# Side-chain swaps in a minibinder against the porin OprB

The target was the carbohydrate-selective porin OprB from Synechococcales.

Target sequence, possibly one domain of the protein: MSGLPTPGLQLGGWLGRWDFPLVKDPLQISKDNNGVYGLVSVPMTLNNLVLDGQLWANASLGLNSDVQQIPMFYAGGWVGKGLFRNRPDDTVVLGFSHASWSPSVPTDQVWESIVELGYQVALGDNVTLQPNLQWVFNPSGTGSVPDALVLGMQMSFLF

Starting binder sequence: GIQIDIYLNIIKPGDTLFFLLFVYIETEDETVGFALAIVKKPDKITVYKGKLKKGVPPPPPNLPTFTEDDLAAELKANFDVEVEEN

Predicted structure:
Amino acid sequence: MSGLPTPGLQLGGWLGRWDFPLVKDPLQISKDNNGVYGLVSVPMTLNNLVLDGQLWANASLGLNSDVQQIPMFYAGGWVGKGLFRNRPDDTVVLGFSHASWSPSVPTDQVWESIVELGYQVALGDNVTLQPNLQWVFNPSGTGSVPDALVLGMQMSFLF
Amino acid sequence: GIQIDIYLNIIKPGDTLFFLLFVYIETEDETVGFALAIVKKPDKITVYKGKLKKGVPPPPPNLPTFTEDDLAAELKANFDVEVEEN
């Protein structure tokens, strides 16, 4: 059975010098789109609480918010496999994310944060069921929607 | 083979309740997708039914939008949508 993704570290950036539409008016352009990003994952079994586990994080920062709708984004979490010994293929997912909108967007959007808890039940090789619970802070990013609880279910069947 | 993916979300921001159901059936040759979205407000229920547009890949399972206007726009971008109000 397949395990979690390979641990790793990636750091990078981008430097764009061609026409980018402004977020406040797409008929105008800037020739400047720069930023940096990072992704990291490390093994983390929490003192053998799980059979296989991985702590992960990623982030990006755009340095020209006039052409970048969401110039700051970060996320992280933990994925654990085999929390219960009698269910070695089940997976626990904990996650969070945060997005910050450019002050130049023509909408009222500012930021949105999400925390997620999920548990994937593996039923043989062909079926998964994943109940999910999400807490969403500042939904849609505008401040006009109350914080929300999302109850979800993902199901996958392979024949 | 055939793969069937089903996504169900129930969300209640304020006085509005969203029930979102997406079903995707993927074979070697094609993908068929269906959407059912029910938006219940205190005085109105709106039902969106959609079939995934030809040639459009299934959207990634992102968090649902939290206003009816944003939901309708996202559905109409990816699905051929029929709307019913009561």
């Amino acid at each position: 059975m397949s395990g979690l993704p390979t641990p790793g570290l990636q750091l990078g950036g981008w430097l764009g010098r061609w026409d980018f539409p402004l977020v406040k008016d797409p008929l105008q352009i800037s020739k400047d789109n720069n930023g940096v990003y990072g992704l990291v994952s490390v093994p983390m079994t929490l003192n053998n609480l799980v059979l296989d586990g991985q702590l992960w994080a990623n982030a990006s920062l755009g340095l020209n918010s006039d052409v970048q709708q969401i110039p700051m984004f970060y996320a992280g979490g933990w994925v654990g496999k085999g929390l219960f010994r009698n269910r070695p293929d089940d997976t626990v997912v904990l996650g969070f994310s945060h997005a910050s909108w450019s002050p130049s967007v023509p909408t009222d959007q500012v930021w949105e944060s999400i925390v997620e808890l999920g548990y994937q039940v593996a039923l043989g090789d062909n079926v998964t069921l994943q109940p999910n619970l999400q807490w969403v802070f500042n939904p849609s990013g505008t401040g006009s929607v109350p914080d929300a609880l999302v109850l979800g279910m993902q199901m996958s069947f392979l024949f | 083979g055939i793969q069937i993916d089903i996504y169900l979300n129930i969300i209640k921001p304020g006085d509005t309740l969203f029930f979102l159901l997406f079903v995707y059936i993927e074979t070697e040759d094609e993908t068929v997708g269906f959407a059912l979205a029910i938006v219940k407000k205190p005085d109105k229920i709106t039902v969106y039914k959609g079939k995934l547009k030809k040639g459009v890949p299934p959207p990634p399972p992102n968090l649902p939008t939290f206003t009816e206007d944003d939901l309708a726009a996202e559905l109409k971008a990816n699905f051929d949508v029929e709307v019913e109000e009561n």

All structures and effects on binding described here were computed, and none was measured.

## The binder's first strand and loop

The first variant changed the binder's isoleucine 10 to leucine, and predicted binding was unchanged relative to the starting design. Ile10, in the binder's first strand, made a backbone-to-backbone hydrogen bond with the target's Leu151, and leucine kept it. Such bonds pair neighbouring strands without involving their side chains, which probably made these isomers interchangeable. Elsewhere, the binder's Gln3 gained a hydrogen bond to the target's Ser156. The starting design remained the template, the best design so far and the basis for the next swap.

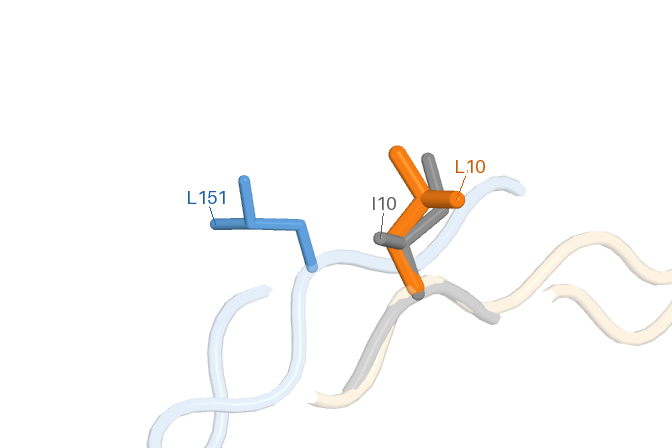
Isoleucine 10 to leucine beside the target's Leu151, with the old side chain gray, the new one orange and target residues blue. Dashes in these pictures mark polar contacts in a single prediction; only those that persist from model to model count as bonds in the text.

For phenylalanine 66 to leucine, in a binder loop, the computed call on binding was flat. The ring had rested against the target's Val136, Pro139 and Val150, whereas the smaller leucine only grazed Ser140 and Val145. The binder's Leu63 also lost contact with the target's Ile114. That so much packing could go without a clear cost suggested that it was not essential. The template kept Phe66.

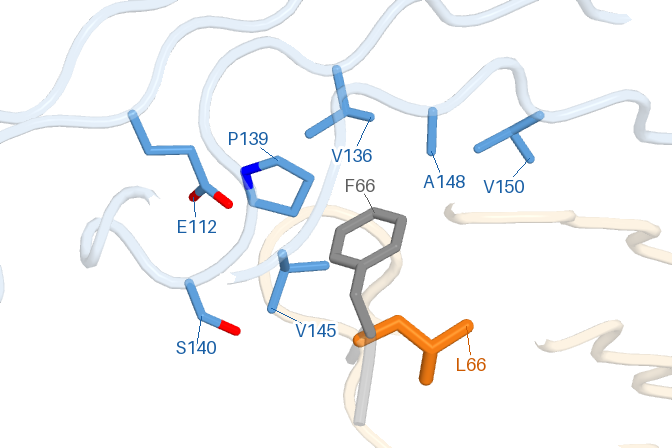
Phenylalanine 66 to leucine, with the target's Val136, Pro139, Ser140, Val145 and Val150 among the residues drawn.

After the swap of leucine 8 to glycine, predicted affinity decreased sharply. Leu8, midway along the first strand, had shared a backbone hydrogen bond with the target's Met153, but the glycine variant could not be placed reliably on the target. Glycine can form the same bond, so that contact alone did not explain the loss. Its flexibility and lack of a side chain may have destabilized the strand. The swap was dropped.

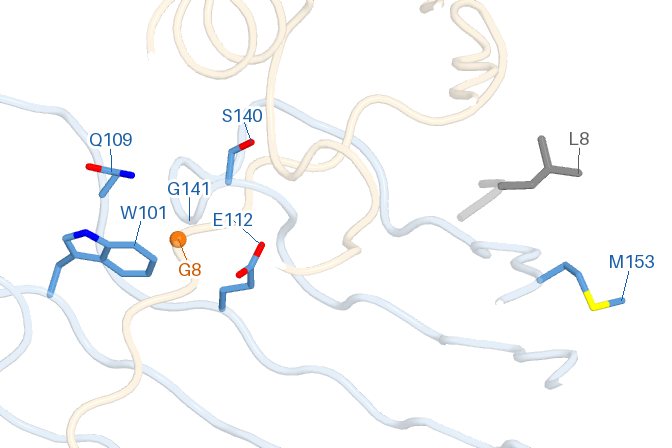
Leucine 8 to glycine, laid onto the earlier design's pose, with target residues including Trp101, Glu112 and Met153.

Swapped into the template, asparagine 62 to proline did not appreciably alter modelled binding. Neither residue made a lasting contact with the target from this loop position, and the loop apparently accommodated proline's restricted backbone. The neighbouring Leu63 again let go of the target's Ile114. The template stayed as it was.

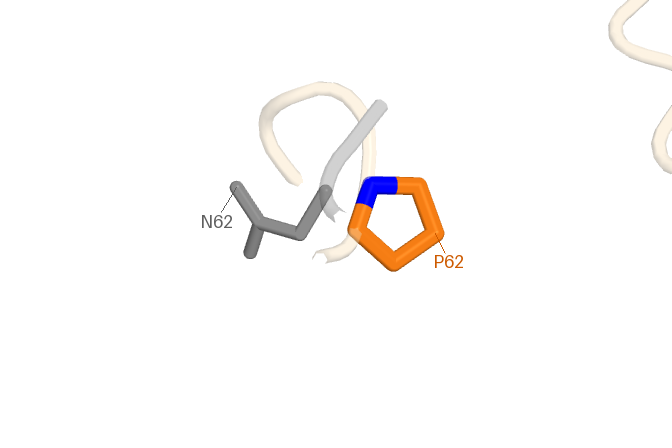
Asparagine 62 to proline, with no target residue near enough to be drawn.

The variant taking leucine 63 to aspartate was flagged as down in predicted affinity. Leucine had reached from the loop to the target's Ile114, while aspartate found no stable partner. A hydrogen bond from the binder's Gln3 to the target's Ser156 appeared but did not compensate. Earlier variants had lost the Ile114 contact harmlessly, so the likelier problem was the charge, which is costly to bring near a nonpolar surface. Leu63 was retained.

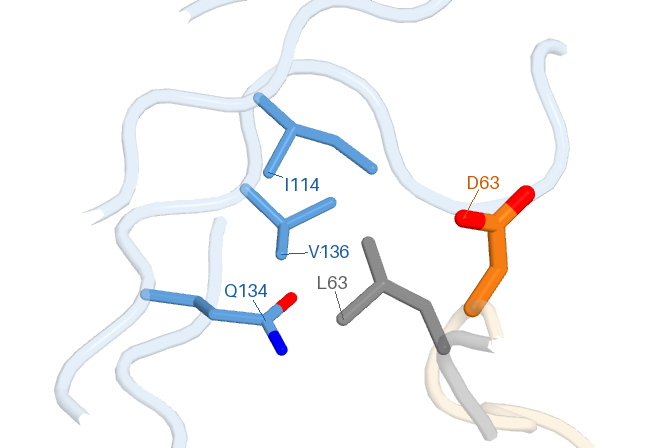
Leucine 63 to aspartate, shown with the target's Ile114, Gln134 and Val136.

## Along the paired strands

Changing leucine 8 to methionine left expected binding about where it was. Methionine preserved the backbone hydrogen bond with the target's Met153. Set beside the glycine result, this suggested that the position needed a substantial nonpolar side chain, though not leucine's exact shape. The swap was not carried forward.

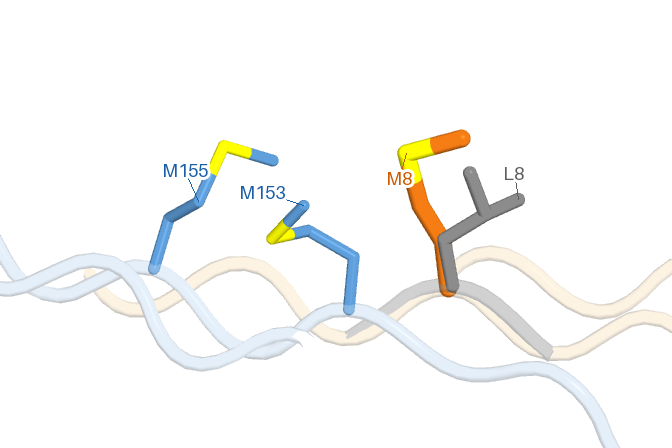
Leucine 8 to methionine, next to the target's Met153 and Met155.

With leucine 8 to lysine, predicted binding was greatly weakened relative to the template. Where leucine had paired with the target's Met153, the lysine variant had no dependable bound arrangement. Lysine is about as long as methionine but ends in a positive charge, so length was unlikely to be at fault. Together, the three swaps pointed to a need for hydrophobic bulk, whether to support the binder's own fold or to suit the target's nonpolar surface. The template kept leucine.

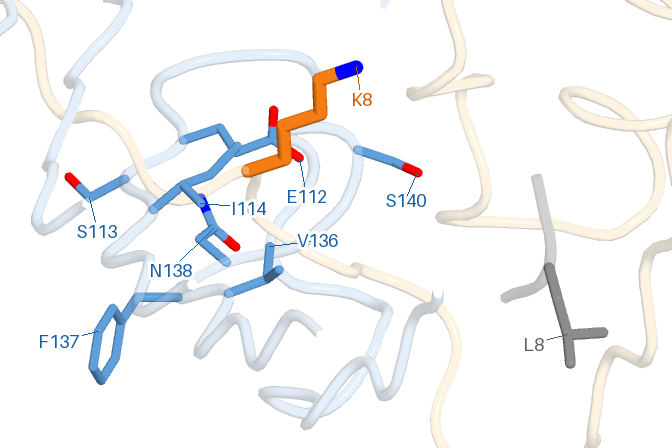
Leucine 8 to lysine, laid onto the earlier design's pose, with target residues including Glu112, Ile114 and Val136.

The call for isoleucine 6 to leucine was that modelled binding held level. Ile6, in the same strand, both hydrogen-bonded to the backbone of the target's Met155 and lay against that residue. Leucine did the same and also reached the target's Phe157. Either aliphatic side chain seemed to suit these nonpolar neighbours, and the added contact brought no clear benefit. Ile6 stayed.

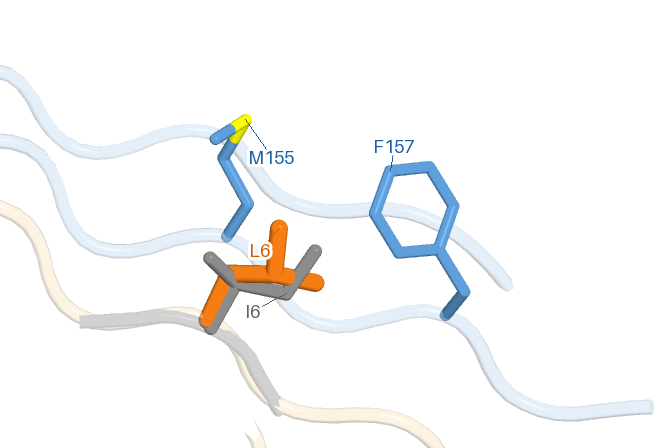
Isoleucine 6 to leucine, shown with the target's Met155 and Phe157.

Following glutamine 3 to asparagine, computed affinity was maintained. Near the start of the strand, glutamine had only brushed the target's Ser156, Phe157 and Leu158. The shorter amide formed a hydrogen bond to Ser156, while the binder's Leu63 came away from the target's Ile114. A polar bond that must compete with water often adds little, which may have been the case here. The template was unchanged.

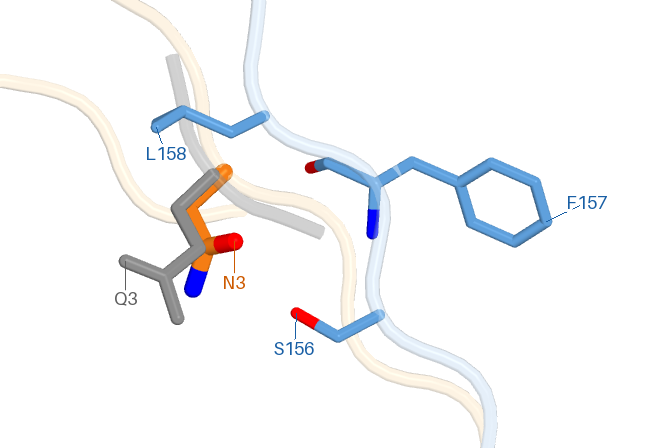
Glutamine 3 to asparagine, near the target's Ser156, Phe157 and Leu158.

Introduced into the template, isoleucine 6 to glutamate severely impaired predicted binding. Isoleucine had supplied backbone pairing and side-chain packing at the target's Met155, and with glutamate no trustworthy complex emerged. Since leucine had been tolerated, the probable cause was a carboxylate in a place that called for a hydrophobic group. Positions 6 and 8 point to the same face of the strand, and both had now responded poorly to charge. The swap was discarded.

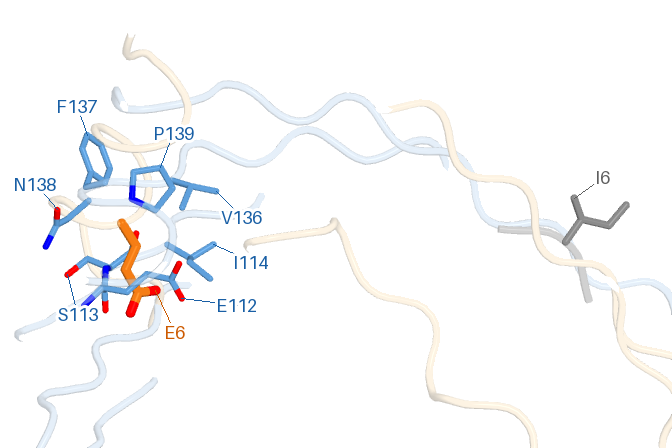
Glutamate in place of isoleucine 6, laid onto the earlier design's pose, with target residues including Glu112, Ile114 and Phe137.

Lysine 12 to arginine registered as flat in predicted affinity. Both side chains, toward the far end of the first strand, made only glancing contact with the target's Leu149. The swap kept the positive charge, and arginine's larger head group found no new partner, which plausibly accounted for the lack of effect. Lys12 remained.

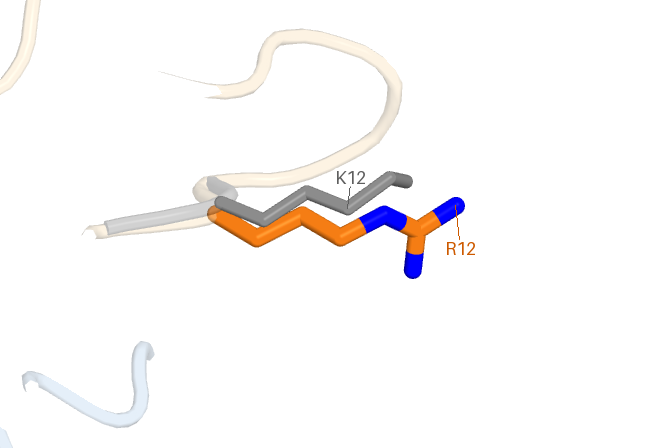
Lysine 12 to arginine, with no target residue close enough to appear.

## Around the target's Val150, Ser156 and Pro146

Proline 64 to leucine strengthened predicted binding to the target. Proline had made no sustained contact from the loop, whereas leucine settled against the target's Val150, a residue also touched by the binder's Asn9 and Ile11. Leu63 lost its contact with the target's Ile114. The gain probably came from covering more of the nonpolar valine, although freeing the loop from proline's constraint may also have helped. This variant became the template.

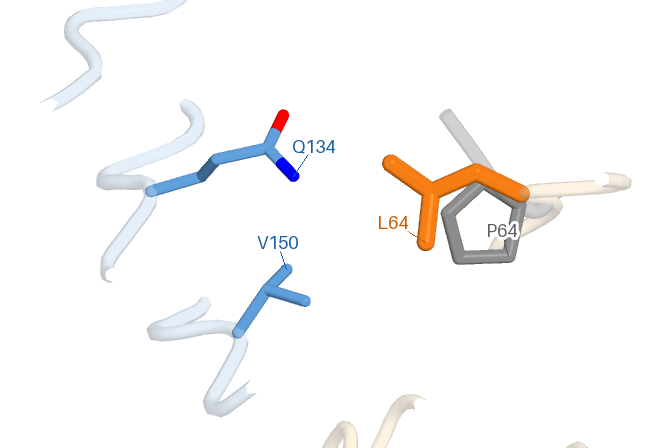
Proline 64 to leucine, shown with the target's Gln134 and Val150.

For aspartate 5 to serine, modelled binding was unchanged relative to the new template. Asp5, in the first strand, had hydrogen-bonded to the target's Ser156, while the shorter serine only skimmed Met155 and Ser156. Both the bond and the negative charge therefore appeared dispensable. The template kept aspartate.

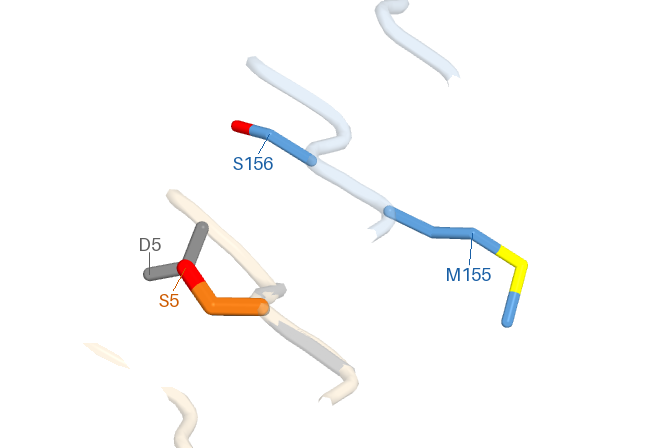
Aspartate 5 to serine, beside the target's Met155 and Ser156.

The call for proline 13 to serine was that predicted binding went up. At the end of the first strand, proline had leaned on Val145 in a target loop. Serine instead hydrogen-bonded to the backbone of the target's Pro146 and sat against Ala148. The binder's Lys12 also gained a backbone hydrogen bond with the target's Leu149, and Phe66 gained contact with Ala148.

Proline lacks a backbone amide hydrogen and fits poorly into regular strand pairing, so replacing it likely let the two strands zip further together. This one swap could not separate the benefit of removing proline from that of adding serine. The variant, carrying both Leu64 and Ser13, became the template.

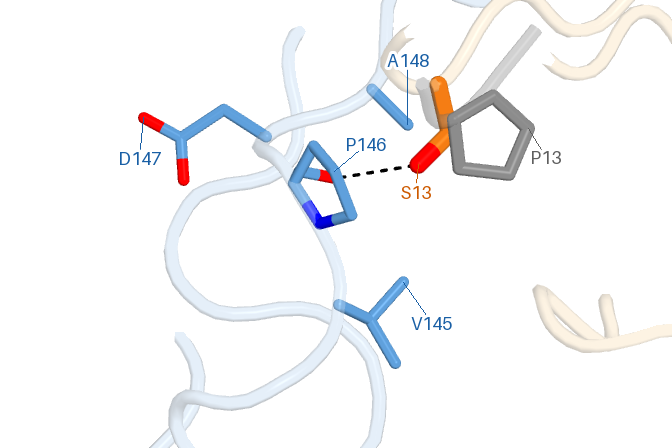
Proline 13 to serine, with the target's Val145, Pro146, Asp147 and Ala148.

After aspartate 5 to asparagine, expected affinity was maintained. The neutral amide kept the hydrogen bond to the target's Ser156. As with serine, removing the charge made little difference, suggesting that this position accepted a range of small polar residues. The swap was not adopted.

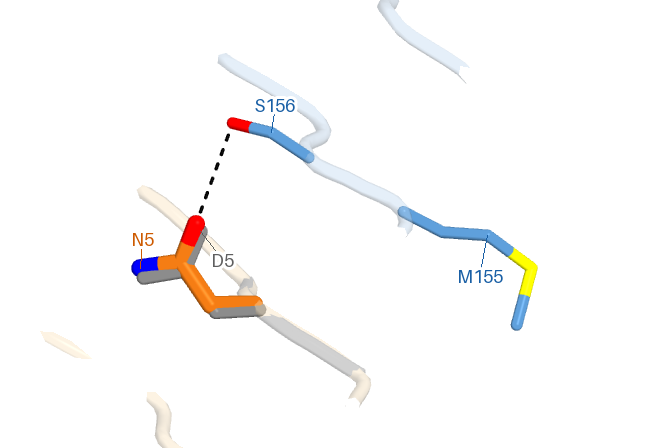
Aspartate 5 to asparagine, shown with the target's Met155 and Ser156.

## The loop, the helix and the amino terminus

Placed in the template, phenylalanine 66 to tyrosine did not noticeably shift computed binding. Both rings nestled against the target's Val136, Pro139 and Ala148, and the added hydroxyl made no new hydrogen bond to the target. Elsewhere, the binder's Ile2 picked up side-chain contact with the target's Phe159. With leucine tolerated earlier, position 66 seemed to accept several large, mostly nonpolar residues. Phe66 was kept.

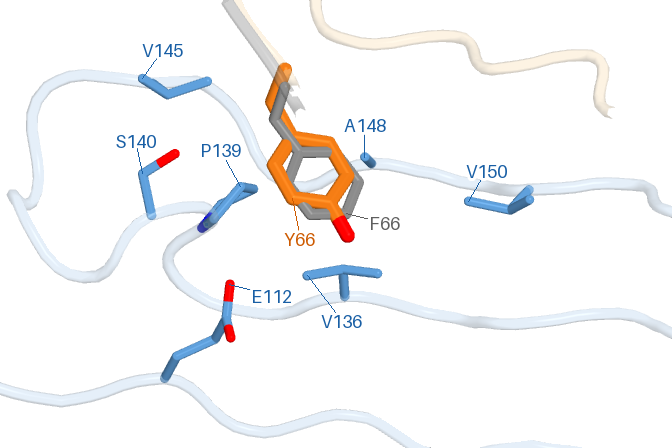
Phenylalanine 66 to tyrosine, with target residues including Val136, Pro139 and Ala148.

Alanine 77 to glutamate was marked flat for predicted affinity. This position lay in the binder's first helix, and neither residue engaged the target consistently, which probably explained why a charge was harmless here. The binder's Ile2 and Ile4 gained packing against the target's Phe159 and Phe157, respectively, to no clear effect. The template did not change.

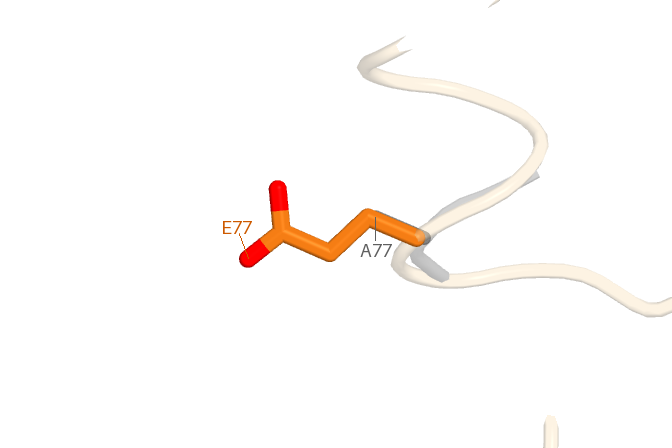
Alanine 77 to glutamate, with no target residue within drawing range.

Isoleucine 2 to lysine left modelled binding essentially unchanged. Lysine retained the backbone hydrogen bond with the target's last residue, Phe159. The binder's Gln3 gained contact with the target's Leu158, and Ile4 with Phe157. At the tip of the strand, a charged group could presumably reach solvent more easily than at positions 6 and 8. The swap was not kept.

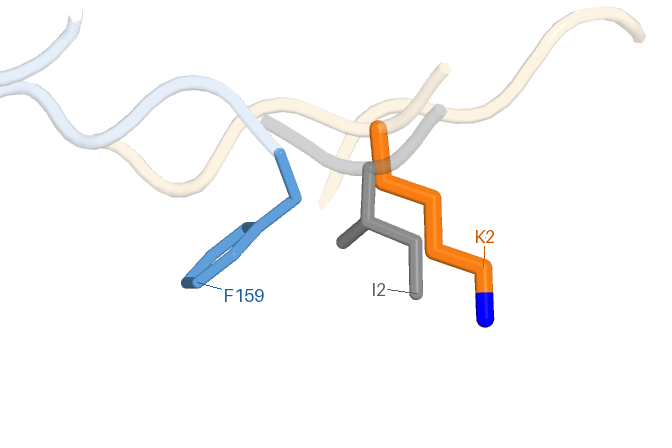
Isoleucine 2 to lysine, next to the target's Phe159.

## What the target wanted from a binder

The best design overall carried two swaps, proline 64 to leucine and proline 13 to serine. It was predicted to bind far better than the starting design, and its interface was modelled with confidence.

Final binder sequence: GIQIDIYLNIIKSGDTLFFLLFVYIETEDETVGFALAIVKKPDKITVYKGKLKKGVPPPPPNLLTFTEDDLAAELKANFDVEVEEN

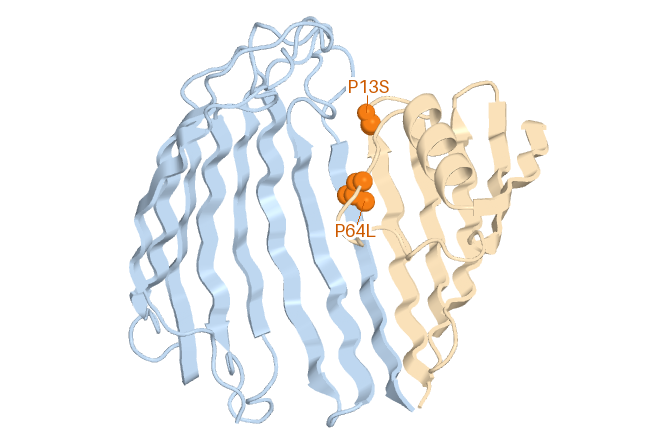
The whole final complex, with the target pale blue, the binder pale orange and the side chains that differ from the start as orange spheres.

The predictions favored a binder that laid a continuous strand alongside the target's last strand. Binder positions 2, 4, 6, 8, 10 and 12 paired through their backbones with the target's Phe159, Phe157, Met155, Met153, Leu151 and Leu149, respectively. The middle of this run was the most sensitive part tested and favored hydrophobic side chains: isoleucine or leucine at 6, and leucine or methionine at 8. Position 10 accepted isoleucine or leucine. In positions that were not varied, the binder's Ile4 lay against the target's Phe159, Tyr7 against Gln154, and Asn9 and Ile11 against Val150.

Predicted gains came from serine at 13, where it met the target's Pro146 and Ala148, and from a nonpolar leucine at 64, where it covered Val150. Position 66, over the target's Val136 and Pro139, accepted phenylalanine, tyrosine or leucine. Polar residues served at 3 and 5, with no apparent need for a hydrogen bond to the target's Ser156, and charge was tolerated at 2, 5, 12 and 77. The choices to avoid, according to the predictions, were glutamate at 6 and glycine or lysine at 8 above all, followed by aspartate at 63 and proline at 13 or 64.